A leucine lay at the middle of the site on this target, a MerR family transcriptional regulator from Actinomycetota, with lysine, arginine and glutamate side chains around it. These designs came with no experimental affinity data; all structures and outcomes were computed predictions.

Target sequence: MADVELFSVSEVRRRTGLSRKALRLYEEVGLVEPAGRTDGGYRLYDAGGLQRLELVRRARALGLHLRQMPEFLDVAEGCCEKSQPELLSILEEQLAETRQRMADLRELDDTLQSQLERLTATDGAEHRCEELLCTCGGTCTGDRERRDDGNDEPAAHGANPAG

Starting minibinder: PPESPRDRAIDMADEVYNAFQYNPTRRSYERQLSRIERLLDEFRSRGDDDHAIEILEILREEVLEALAALQ

That leucine, target L25, met the binder's Y17 from helix 1 and I55 and I58 from helix 3. Helix 1 also reached target V29, R60 and H65 to R67, while glutamates on helix 3 faced target K21 and R24. A script chose the substitutions, making each candidate from the template, the best design so far. The starting minibinder was the first template.

## Candidate 1: Y17E/N18Y/E61I/E65A

Binder Y17 rested on target L25, N18 grazed target R101, and E61 and E65 paired with target R24 and K21. The variant was predicted to lose much affinity, and no reliable pose emerged. Placing charge beside a leucine while removing salt bridges may have been too costly.

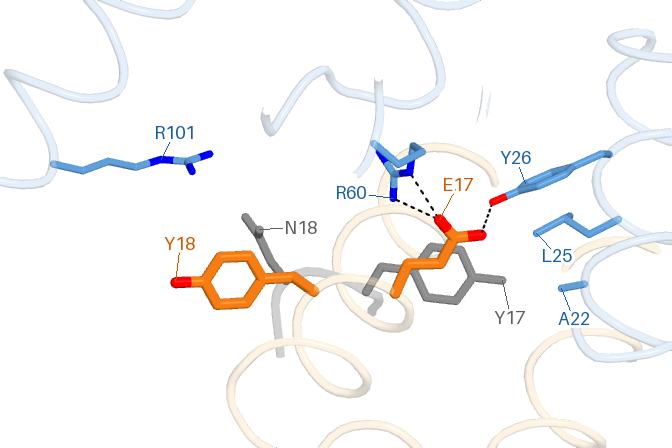
Y17E and N18Y with target A22, L25, Y26 and R60, showing old side chains in gray, new ones in orange and target residues in blue. Only one of the repeated predictions is pictured each time, with dashes for its possible hydrogen bonds; a bond that most other predictions lack is treated as absent in the text.

## Candidate 2: E3L/D14T

Binder E3, in a loop, brushed target R67; D14 bridged to target R60 and contacted H65 and L66. Predicted engagement intensified, and this became the template. L3 stayed peripheral. T14 gave up the salt bridge but kept a hydrogen bond to the target L66 backbone, while binder A13 and Y17 gained packing on target L25 and A22. Closer seating of helix 1 may have outweighed the lost charge pair.

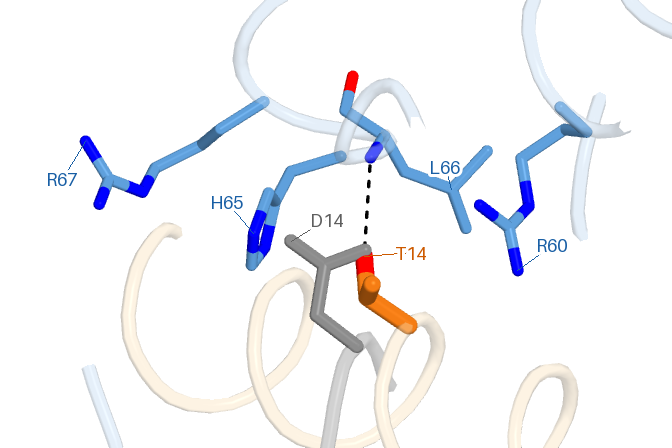
D14T with target R60, H65, L66 and R67.

## Candidate 3: T14S/E15Q

Binder T14 touched target H65 and L66, whereas E15 had no steady partner. The variant performed far worse than the template in prediction. S14 kept threonine's contacts, but binder Y17 traded target A22 for R60, and binder N18 lost a hydrogen bond to that arginine. These small rearrangements did not explain so large a drop.

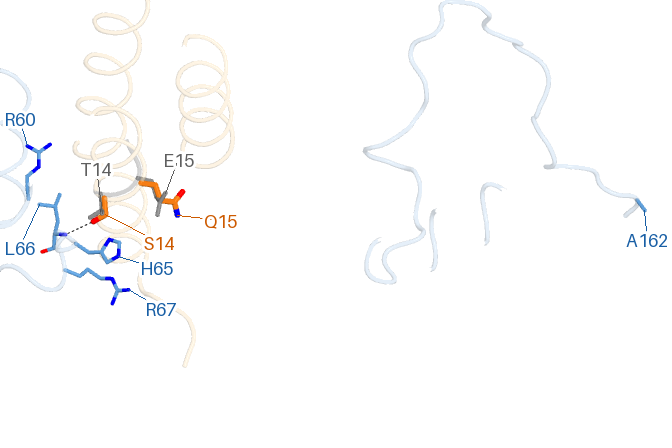
T14S and E15Q with target R60, H65, L66 and R67.

## Candidate 4: Q21Y/I58D

Binder Q21 made no lasting contact, and I58 lay against target K21, R24 and L25. With these substitutions, modelled binding weakened sharply. Y21 reached target R57 and D58 paired with target K21, but the binder shifted and lost contacts to target V29 and R67. A new salt bridge was probably poor compensation for nonpolar packing.

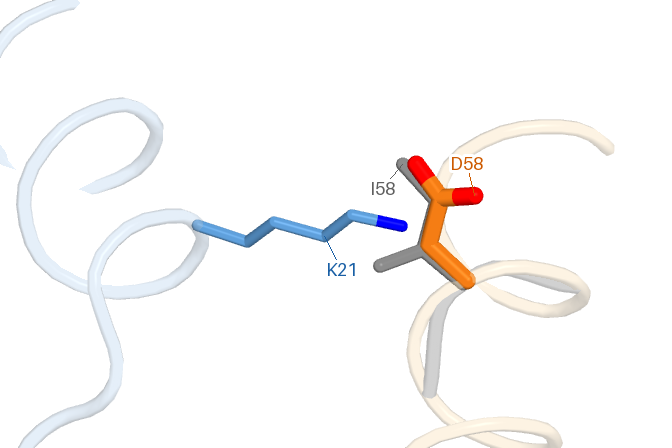
I58D with target K21, the old binder superposed on the new pose.

## Candidate 5: R6K/D11Y

Binder R6 hydrogen-bonded to the backbone of target V29, and D11 paired with target R67. The variant was expected to lose a great deal of affinity and had no dependable pose. Lysine is shorter than arginine and tyrosine is uncharged, so either anchor could have given way.

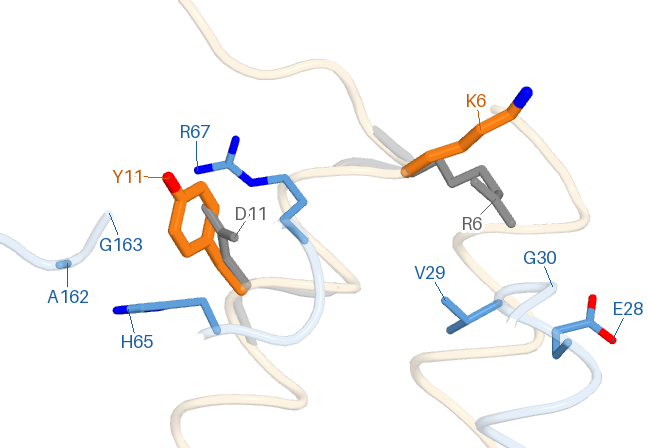
R6K and D11Y with target V29, H65 and R67, the variant superposed on the earlier pose.

## Candidate 6: L3V/E61R

Binder L3 skimmed target R67, while E61 packed against target K21 and bridged to R24. Computed engagement waned steeply, leaving the pose uncertain. Repulsion between the new arginine and those basic target residues was the likelier cause.

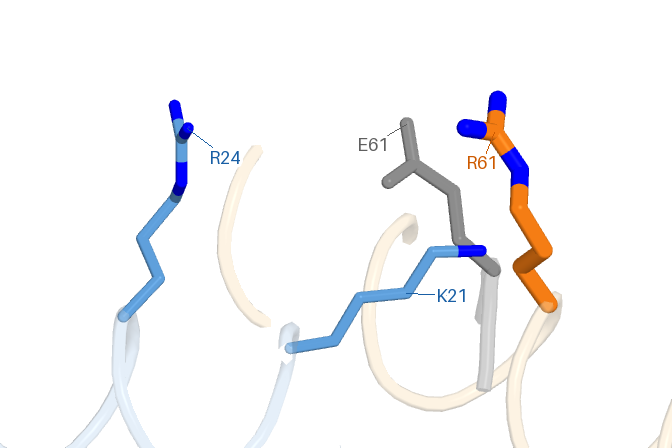
E61R with target K21 and R24.

## Candidate 7: Y17V/I58Q

Binder Y17 covered target A22, L25 and L66, and I58 lay across target K21, R24 and L25. This form fared far worse than the template in the model. The pose moved, with V17 touching target L25 and Y26, and Q58 only E28. A shorter side chain and a polar one probably covered the central leucine poorly.

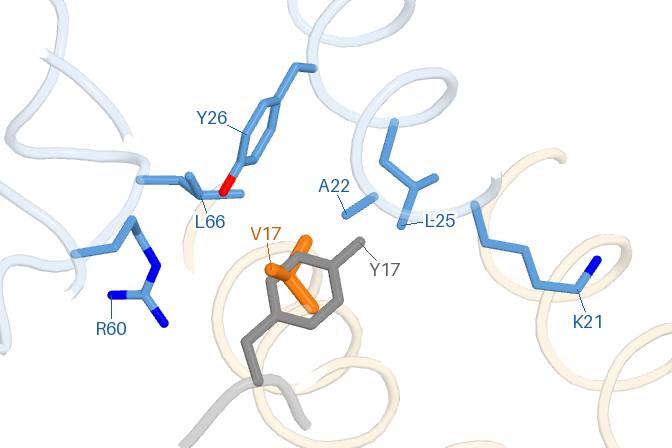
Y17V with target A22, L25, Y26 and L66.

## Candidate 8: E54D/E61D

Binder E54 and E61 both formed salt bridges with target R24. Once both were shortened, predicted binding weakened. Neither aspartate reached the arginine, and D54 sat near the like charge of target E28. The charge had been preserved but apparently misplaced.

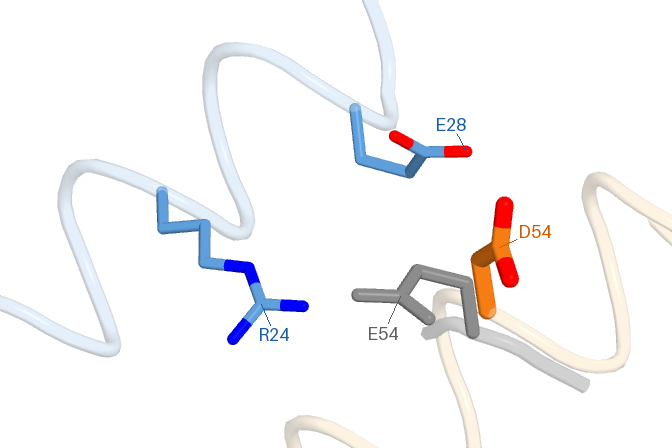
E54D with target R24 and E28.

## Candidate 9: L59E/E62D

Binder L59 leaned on target L25, while E62 touched target K21 and hydrogen-bonded to S19. The variant was predicted to lose considerable affinity and could not be placed with confidence. The cost of burying a carboxylate against the leucine was a plausible reason.

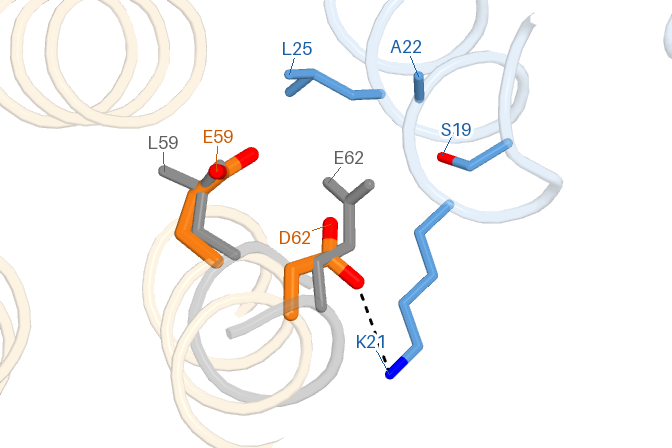
L59E and E62D with target S19, K21, A22 and L25.

## Candidate 10: I10V/E15T/L59M/E62V

Binder I10 nestled among target V29, L66 and R67, and E15 had no regular partner. Binder L59 met target L25, and E62 met target S19 and K21. Modelled engagement fell heavily, with no trustworthy pose. Valine and threonine branch close to the backbone and favor helices less, which may have added to any lost packing.

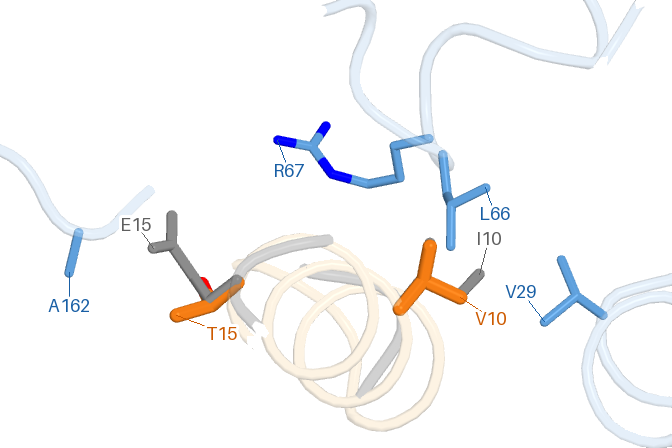
I10V and E15T with target V29, L66 and R67, the variant superposed on the earlier pose.

## Candidate 11: E54D/E65Q

Binder E54 paired with target R24, and E65 with target K21. The variant's predicted performance was far below the template's, and its pose was unresolved. E54D had also appeared in the milder loss of candidate 8, suggesting, without proving, that the charge at position 65 mattered.

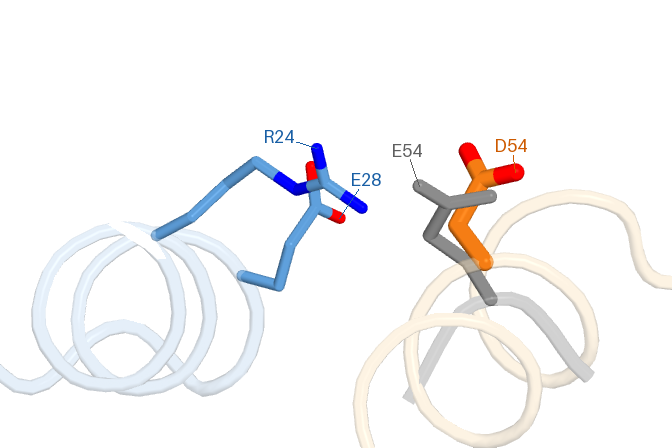
E54D with target R24 and E28.

## Candidate 12: E15Y/E61R

Binder E15 held no stable contact, and E61 sat against target K21 and R24. With this pair introduced, computed binding weakened greatly and no convincing pose remained. The repeat of candidate 6's result with a different companion substitution strengthened the case against arginine here.

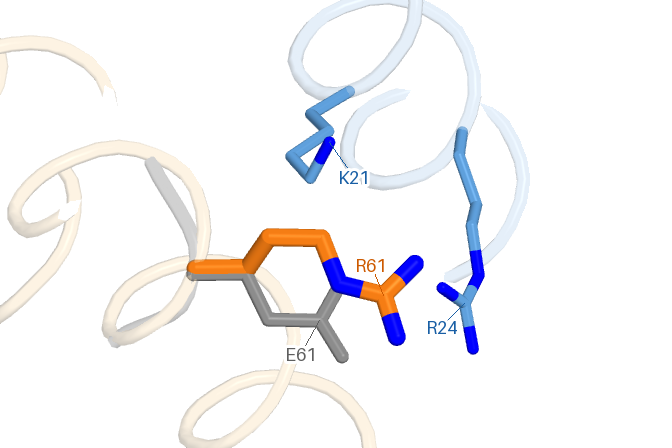
E61R with target K21 and R24, the variant superposed on the earlier pose.

## Candidate 13: I10Y/Q21L

Binder I10 fitted between target V29, L66 and R67, while Q21 had no consistent contact. The variant was expected to lose much of its affinity, and its placement was unreliable. Tyrosine may have been too bulky for the space isoleucine occupied.

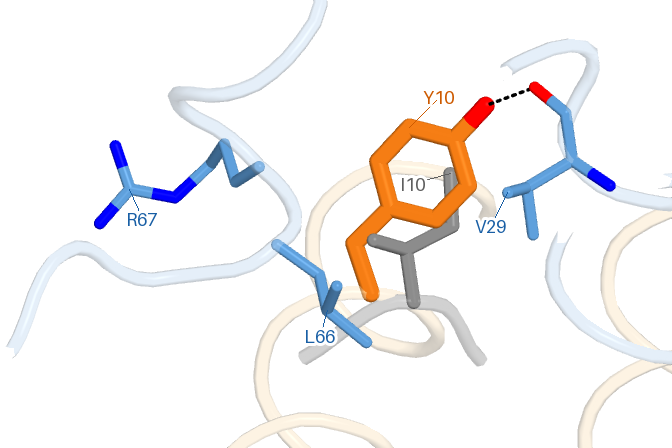
I10Y with target V29, L66 and R67.

## Candidate 14: Y17I/I58P

Binder Y17 and I58 pressed on target L25 from their separate helices. Predicted engagement dropped sharply, without a credible pose. Proline lacks a backbone amide hydrogen and probably disrupted helix 3, so little could be learned about isoleucine at position 17.

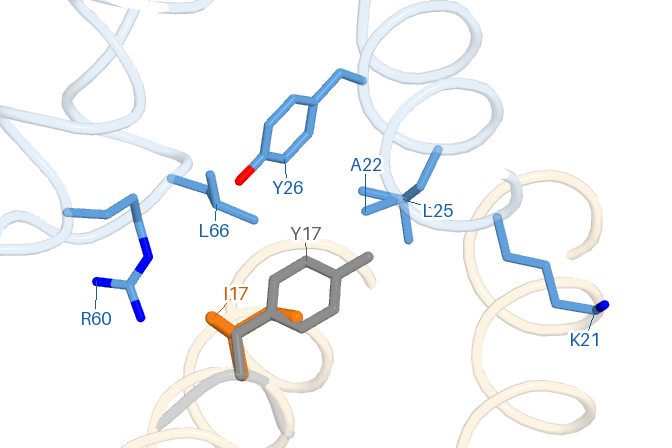
Y17I with target A22, L25, Y26 and L66, the variant superposed on the earlier pose.

## Candidate 15: N18D/E65D

Binder N18 hydrogen-bonded to target R60, and E65 paired with target K21. This form outperformed the template in prediction and replaced it. D18 made a salt bridge with the arginine, while D65 still reached the lysine. The added charge pair was the likely benefit, although neither substitution was tried alone.

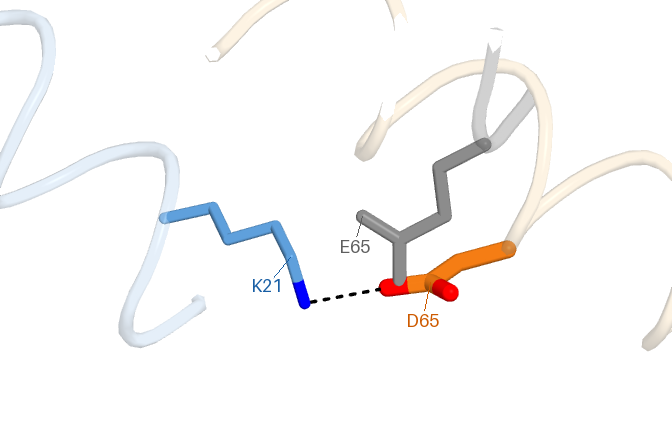
E65D with target K21.

## Candidate 16: Y17L/H51N/E54A/E62M

Binder Y17 touched target A22, L25 and L66; H51 and E54 met target E28; and E62 contacted target S19 and K21. With all four replaced, modelled binding improved, giving a new template.

L17 packed among target L25, Y26, R60 and L66, and M62 against target K21 and A22. N51 hydrogen-bonded to both the side chain and backbone of target E28, while A54 touched it without bringing a like charge. Binder D11 and T14 gained hydrogen bonds to target H65, although I55 left target L25. Better nonpolar fit and less repulsion may both have helped, but no single substitution could be credited.

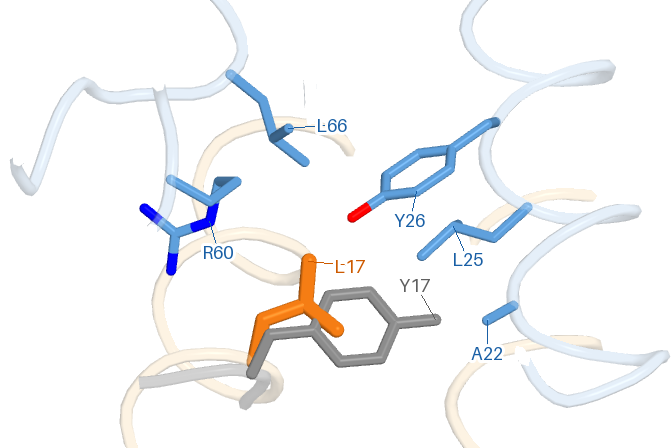
Y17L with target A22, L25, Y26, R60 and L66.

## Candidate 17: I10Y/D18Y

Binder I10 packed against target V29, L66 and R67, and D18 paired with target R60. The variant was predicted to lose affinity by a wide margin. Y10 kept those neighbors and hydrogen-bonded to the target V29 backbone, but Y18 scarcely reached the arginine, and binder N51 and I55 lost contacts with target E28. The larger side chain at position 10 may have pushed helix 3 away.

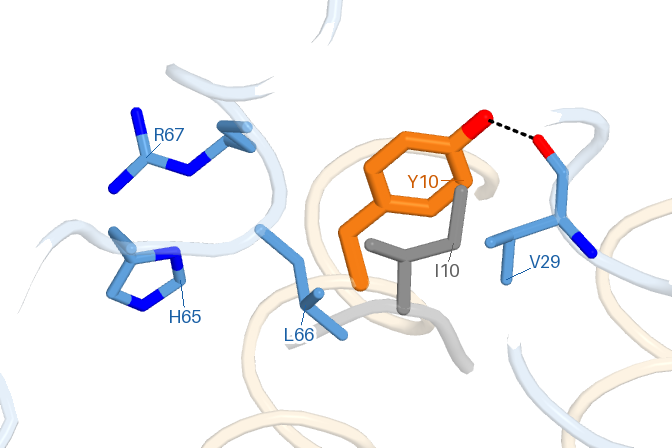
I10Y with target V29, H65, L66 and R67.

## Candidate 18: T14Q/D18E

Binder T14 hydrogen-bonded to target H65 and the L66 backbone, and D18 bridged to target R60. Computed engagement persisted about unchanged, so the template stayed. Q14 kept the backbone bond, but E18 found no steady partner and the hydrogen bonds to target H65 disappeared. The contacts did not explain this tolerance, which showed that the R60 bridge was not indispensable.

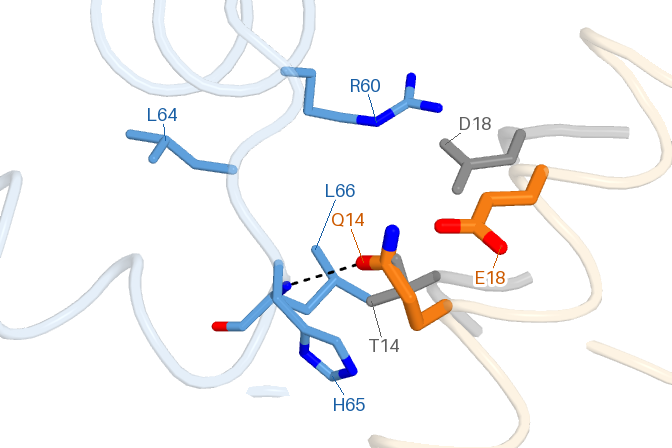
T14Q and D18E with target R60, H65 and L66.

## What the target wanted

Candidate 16 was the best design, carrying E3L/D14T/Y17L/N18D/H51N/E54A/E62M/E65D. Its interface was modelled with confidence, and it was predicted to bind far better than the starting minibinder.

Final sequence: PPLSPRDRAIDMATEVLDAFQYNPTRRSYERQLSRIERLLDEFRSRGDDDNAIAILEILREMVLDALAALQ

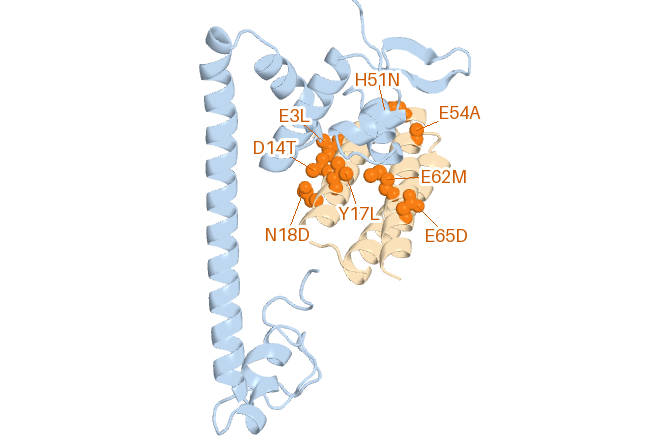
The final complex, with the target in pale blue, the binder in pale orange and side chains that differ from the start as orange spheres.

The predictions favored a nonpolar center, with binder A13, L17, I58 and L59 around target L25, I10 and I55 against target V29, and M62 over target K21 and A22. Around it, they favored acidic binder residues facing basic target ones: D11 at R67, D18 at R60, and E61 and D65 at K21. Target E28 was suited by uncharged partners, binder N51 and A54. Binder R6 and a polar residue at position 14, threonine or glutamine, held the target backbone at V29 and L66.

Because substitutions always came in groups, the cautions were inferences too. The predictions argued against polar or charged residues at binder positions 58 and 59, glutamate at 17, tyrosine at 10, arginine at 61, loss of the charge at 65, and proline within helix 3.